User: The target is an MPN domain-containing protein from an Actinomycetota bacterium: MSQCMLTVATHSIEEMKQHALNGYPYESCGLLVGVRETGVVARFVPCTNVANSARVYTIDAKEHFRAEMAAEDDGYEVIGVMHSHTHSEAYPSPTDVAQAPDPGWHYVIVTLKREVPEVRSFLINSEAPEPAQIEEESISELI

The starting binder is this nanobody: QVQLQESGGGLVQPGGSLRLSCAASGTTVGTHLMGWYRQAPGKERELVASILRIGLPVYAESVEGRFTISRDNVKNTLYLQMNSLKPEDTAMYYCRDNTTKSWGQGTQVTVSS

The two are predicted to dock like this:
Amino acid sequence: MSQCMLTVATHSIEEMKQHALNGYPYESCGLLVGVRETGVVARFVPCTNVANSARVYTIDAKEHFRAEMAAEDDGYEVIGVMHSHTHSEAYPSPTDVAQAPDPGWHYVIVTLKREVPEVRSFLINSEAPEPAQIEEESISELI
Amino acid sequence: QVQLQESGGGLVQPGGSLRLSCAASGTTVGTHLMGWYRQAPGKERELVASILRIGLPVYAESVEGRFTISRDNVKNTLYLQMNSLKPEDTAMYYCRDNTTKSWGQGTQVTVSS
């Protein structure tokens, strides 16, 4: 089953952009909490990148668990992940594909390559044949 | 109806090992946020270990390196391997499905000479 749209409020988009800017020159990361069946994001949860790297990210496992627990308490779940690219396009790298844990998740990438941050969203299935591993989806922004 | 049945508790000497099992029905261990909690007499129930939906384990600091959480999605069963047990690990151990907010009835672990 393919999801081709992520629905997210403008303020969450701005939070992701600001989180990416705050972590420069290192990659930032965070979690998207919402409704898995619809792709509607209820909130962005900024997280700590424990890899401390400009090219790789790893979300702190205890922060991830706390976000999952809080989501369950509110009737949501973690439905995706955001990370930043500091010098490359907003497009999944081979490492991003290899590390994608759930083909149902939304993978949001914020690039800081240009003066204004740019945000794109992808579906990633690391088990698919290589040309089918990455699909870009639209972002439906709610104002 | 969610049912969680713990087993594998018992009396063990310090330094010993036990393996707890939580057989689940009416829910899906492989897709829910599952965890082990414990409660010693007079204390609040505390998280021991959880396994994230993506399979990544998380541990309380007091058990990290000694306990291992795992799951078998075919048997719909959650496990806790407890090694190097200490008297302070003595407690009733509970399986919880955090997604449905369901608890098991618990299994007693007693670590004593």

Where does it sit?

Advisor: Mainly against a target helix bearing Ala61, His64, Phe65, Glu68, Met69 and Glu72, with CDR2 also reaching target Pro101 and Trp105. All structures and binding effects here are computed, not measured. Numbering is sequential along each chain, without an antibody scheme. Changed residues are always the binder's, and the residues they touch are the target's. Each candidate is built on and compared with the reference, the best design so far.

User: What about Ser50 to Val, Asn98 to Val and Lys101 to Tyr?

Advisor: Ser50 touches Phe65, Asn98 touches Met69, and Lys101 grazes Glu72 and Asp73. The candidate is predicted to bind far worse. It has no reliable placement, so contacts cannot explain why.

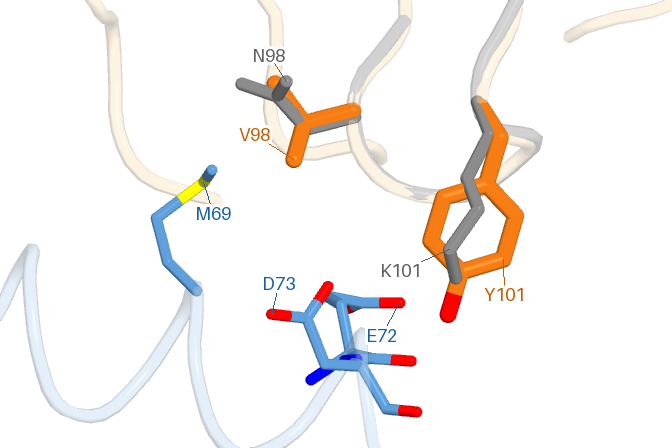
Lys101 to Tyr and Asn98 to Val on the reference pose, old side chains gray and new orange, with target Met69, Glu72 and Asp73 blue. These views use one predicted model apiece and draw its polar contacts as dashes; the discussion ignores those that don't recur across predictions.

User: Leu33 to Pro, Leu52 to Trp and Leu56 to Phe?

Advisor: Leu33 meets Phe65, Glu68 and Met69, Leu52 meets His64 and Phe65, and Leu56 brushes Ala61. Predicted binding is far worse, with no dependable pose. Proline may distort the backbone, or tryptophan may crowd the helix.

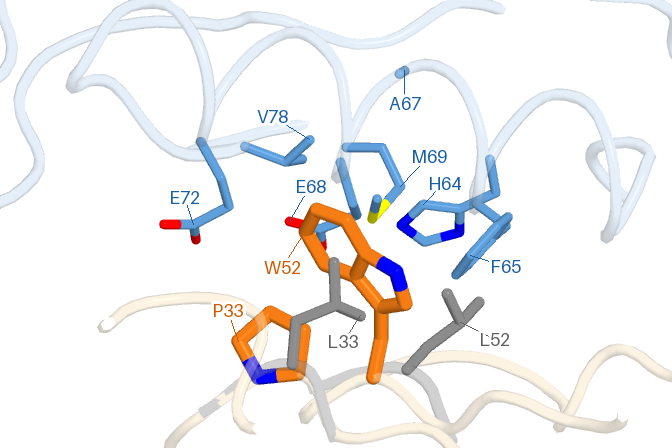
Leu52 to Trp and Leu33 to Pro on the reference pose, near target His64, Phe65 and Glu68.

User: Leu33 to Tyr with Ser50 to Met?

Advisor: Both old residues lie against Phe65. This pair is predicted to bind much worse and finds no clear position. Larger side chains may not fit there.

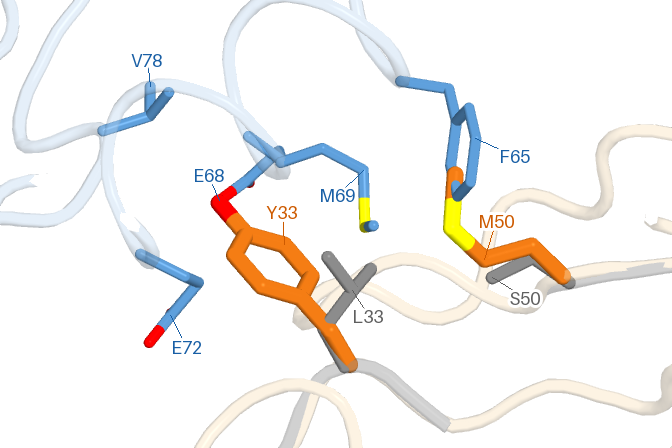
Leu33 to Tyr and Ser50 to Met on the reference pose, near target Phe65 and Met69.

User: Ser50 to Arg, Leu56 to Ile and Val58 to Phe?

Advisor: Ser50 contacts Phe65, Leu56 skims Ala61, and Val58 covers both plus Lys62. The candidate is predicted to bind far worse. Its placement is uncertain, possibly through crowding around Phe65.

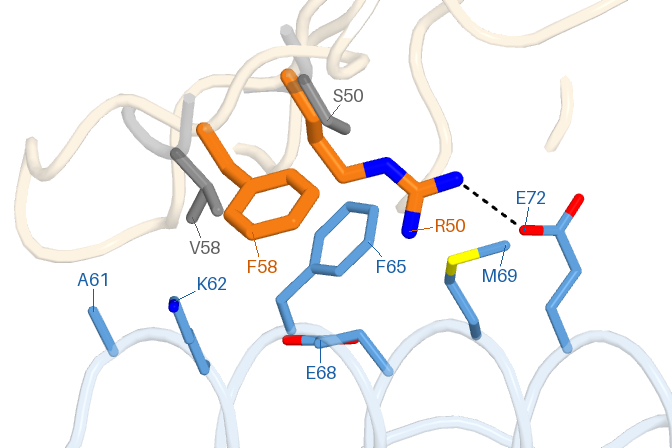
Val58 to Phe and Ser50 to Arg, near target Ala61, Lys62 and Phe65.

User: Ser50 to Asn, Ile54 to Phe and Lys101 to Arg?

Advisor: Ser50 touches Phe65, Ile54 sits among His64, Pro101 and Trp105, and Lys101 grazes Glu72 and Asp73. This candidate is predicted to bind better and becomes the reference.

Asn50 keeps Phe65, Phe54 additionally reaches Val81, and Arg101 forms a salt bridge with Glu72 and a hydrogen bond to its backbone. The pose shifts: binder Leu33 leaves Phe65 and Met69, while binder Arg53 trades Glu72 for Asp102 and nears the like-charged target Arg36. Deeper pocket filling and better charge pairing may both contribute.

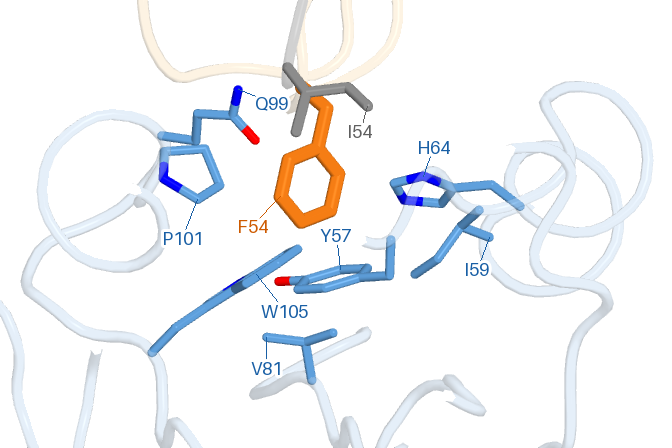
Ile54 to Phe, with the old binder on the new pose, near target His64, Val81, Pro101 and Trp105.

User: Leu33 to Ile, Arg53 to Leu and Leu56 to Tyr?

Advisor: Leu33 now touches Glu68, Leu56 touches Ala61, and Arg53 pairs with Glu68 and Asp102 while resting on Trp105. Binding is predicted to be far worse, without a trustworthy pose. Leucine's inability to form salt bridges is one plausible cause.

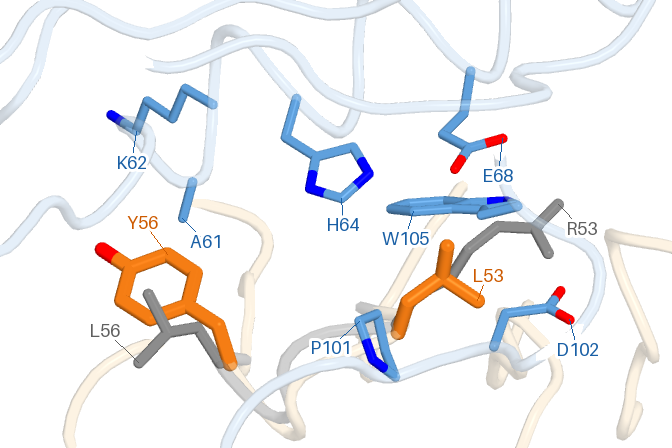
Arg53 to Leu and Leu56 to Tyr on the reference pose, near target Ala61, Glu68 and Asp102.

User: Leu33 to Ala, Leu56 to Asp and Arg101 to Tyr?

Advisor: The old residues contact Glu68, Ala61 and Glu72, respectively. This set is predicted to bind much worse, and its position is unresolved. A more negative binder probably suits this acidic surface poorly.

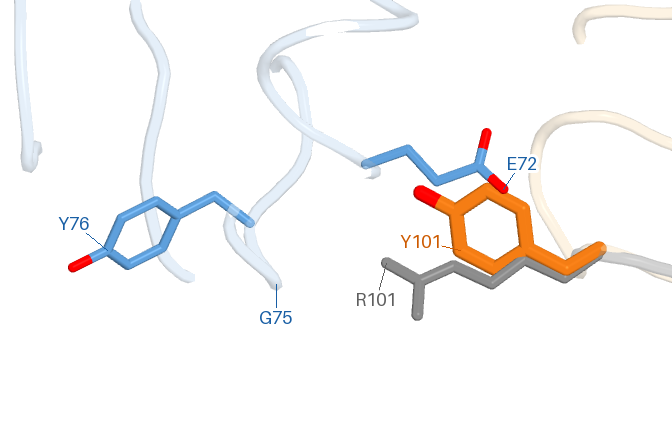
Arg101 to Tyr on the reference pose, near target Glu72 and Tyr76.

User: Leu52 to Tyr, Phe54 to Leu and Arg96 to Lys?

Advisor: Leu52 covers Ala61, His64 and Phe65, Phe54 fills the pocket by Pro101, and Arg96 pairs with Glu72. The prediction is far worse binding, with no convincing pose. Tyrosine may be too bulky, or leucine may underfill the pocket.

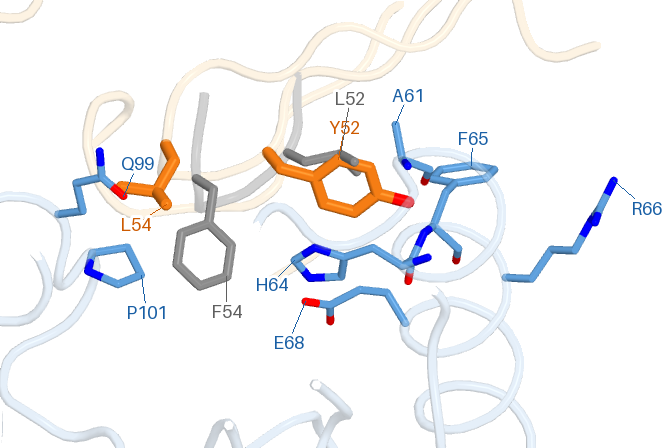
Leu52 to Tyr and Phe54 to Leu on the reference pose, near target His64, Phe65 and Pro101.

User: Thr28 to Ser with Leu52 to Thr?

Advisor: Thr28 has no consistent contact, while Leu52 covers Ala61, His64 and Phe65. The pair is predicted to bind worse. Thr52 loses Phe65 and binder Phe54 loses Val81, although binder Leu33 gains Phe65 and binder Val58 gains Lys62. These mixed shifts leave the cause unclear.

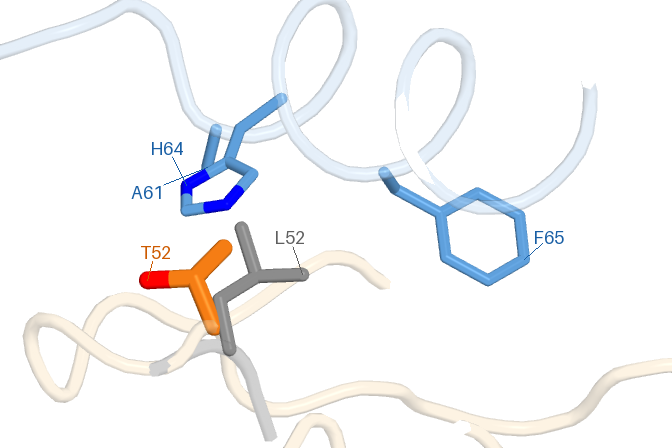
Leu52 to Thr, near target Ala61, His64 and Phe65.

User: Asn50 to Asp, Phe54 to Ile and Pro57 to Leu?

Advisor: Asn50 meets Phe65, Phe54 occupies the pocket, and Pro57 brushes Ala61. The candidate is predicted to bind far worse and lacks a reliable placement. Added negative charge or the missing ring could be responsible.

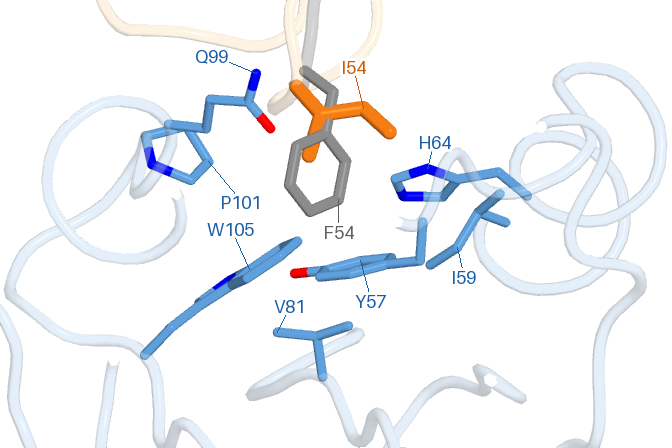
Phe54 to Ile, near target His64, Val81, Pro101 and Trp105.

User: Leu52 to Ile, Phe54 to Ala and Arg96 to Gly?

Advisor: The old residues engage the helix, the pocket and Glu72, respectively. Predicted binding is much worse, with no clear pose. Removing both a pocket-filling ring and a salt bridge is probably costly.

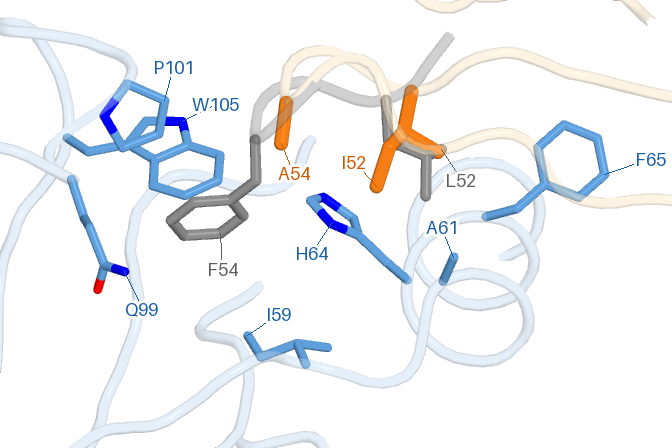
Phe54 to Ala and Leu52 to Ile, near target His64, Phe65 and Trp105.

User: Asn50 to Lys, Pro57 to Ala and Arg101 to His?

Advisor: Asn50 touches Phe65, Pro57 skims Ala61, and Arg101 holds Glu72. This one is predicted to bind worse. In a different pose, Lys50 pairs with Glu68 and Glu72, while Ala57 and His101 make no lasting contact. The new salt bridges apparently do not compensate for the lost arrangement.

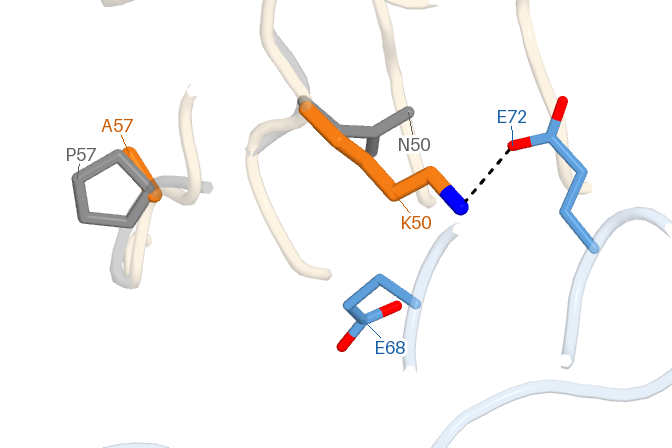
Asn50 to Lys and Pro57 to Ala, with the old binder on the new pose, near target Glu68 and Glu72.

User: Leu52 to Thr with Asn98 to Gly?

Advisor: Leu52 covers Ala61, His64 and Phe65, and Asn98 touches Met69. Predicted to bind better, this candidate becomes the reference.

Thr52 keeps Ala61 and His64, and Gly98 has no stable contact. Binder Thr31, Arg53 and Val58 gain packing against Pro101, Asp102 and Lys62, respectively, while binder Phe54 loses Val81. Thr52 fares worse alongside Ser28, so the accompanying change matters. Perhaps glycine lets CDR3 settle more comfortably.

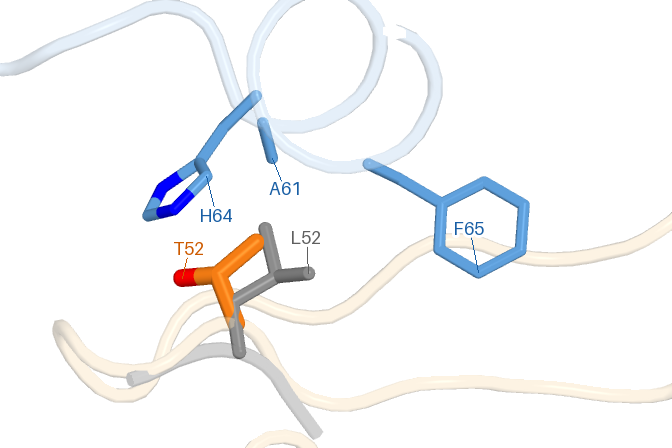
Leu52 to Thr, beside target Ala61, His64 and Phe65.

User: Leu33 to Trp, Phe54 to Ile and Leu56 to Asn?

Advisor: These positions contact Glu68, the pocket and Ala61, respectively. The candidate is predicted to bind far worse, with uncertain placement. Bulk at 33 or reduced hydrophobic packing could explain it.

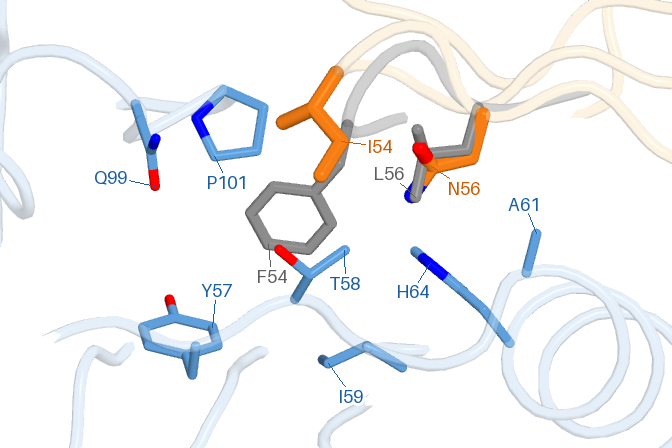
Phe54 to Ile and Leu56 to Asn on the reference pose, near target Ala61, His64 and Pro101.

User: Asn50 to Ser, Leu56 to Phe and Val58 to Ile?

Advisor: Asn50 meets Phe65, Leu56 meets Ala61, and Val58 meets Ala61 and Lys62. This set is predicted to bind better and is carried forward. Ser50 retains Phe65, Phe56 rests on target Thr58, and both Ile58 and binder Leu33 gain Phe65. Slightly larger hydrophobic groups probably cover the helix and adjoining loop more fully, though no change is isolated.

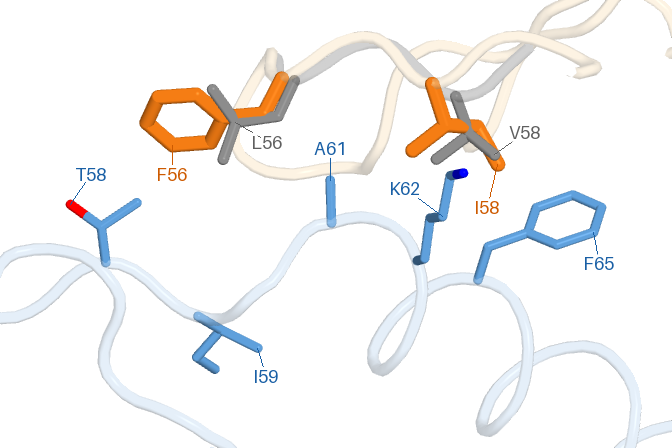
Val58 to Ile and Leu56 to Phe, near target Thr58, Ala61, Lys62 and Phe65.

User: Thr31 to Tyr, Ser50 to Ile and Arg53 to Tyr?

Advisor: Thr31 grazes Pro101, Ser50 touches Phe65, and Arg53 pairs with Asp102 while lying against Pro101 and Trp105. Binding is predicted to be far worse, with no dependable pose. Lost charge or added bulk may be the cause.

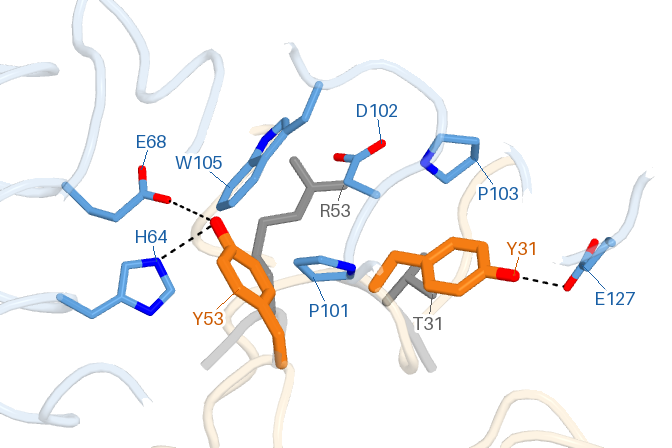
Arg53 to Tyr and Thr31 to Tyr, near target Pro101, Asp102 and Trp105.

User: Which design is best overall?

Advisor: The current reference, predicted to bind far better than the start: QVQLQESGGGLVQPGGSLRLSCAASGTTVGTHLMGWYRQAPGKERELVASITRFGFPIYAESVEGRFTISRDNVKNTLYLQMNSLKPEDTAMYYCRDGTTRSWGQGTQVTVSS

It carries Leu52 to Thr, Ile54 to Phe, Leu56 to Phe, Val58 to Ile, Asn98 to Gly and Lys101 to Arg, and its interface is modelled with confidence.

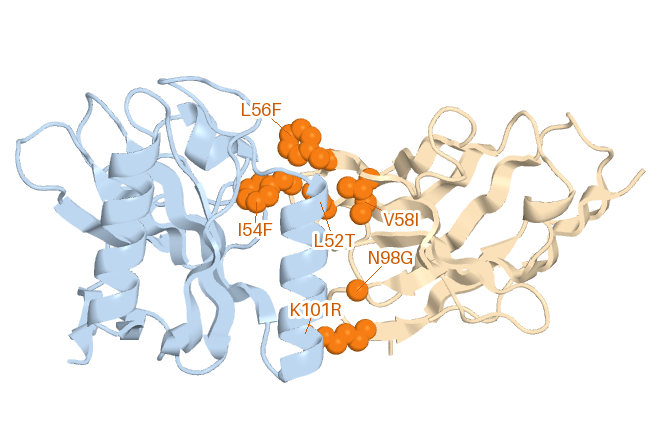
The final complex, target pale blue and binder pale orange, with side chains that differ from the start as orange spheres.

User: What does this target want from a binder?

Advisor: The predictions favor small or aliphatic side chains around target Phe65, supplied by binder Leu33, Leu47, Ser50 and Ile58, with compact Thr52 nearby. They favor aromatic rings at binder 54, against target His64, Pro101 and Trp105, and at binder 56, against target Thr58. Arginines suit the acidic edges, with binder Arg53 at Asp102 and binder Arg96 and Arg101 at Glu72. Arg101 also hydrogen-bonds to the backbone of target Tyr76.

The predictions disfavor candidates with bulky residues at binder 33, 50 or 52, smaller ones at 54, added negative charge, or replacements for those arginines. Since every change comes in combination, these preferences remain inferences.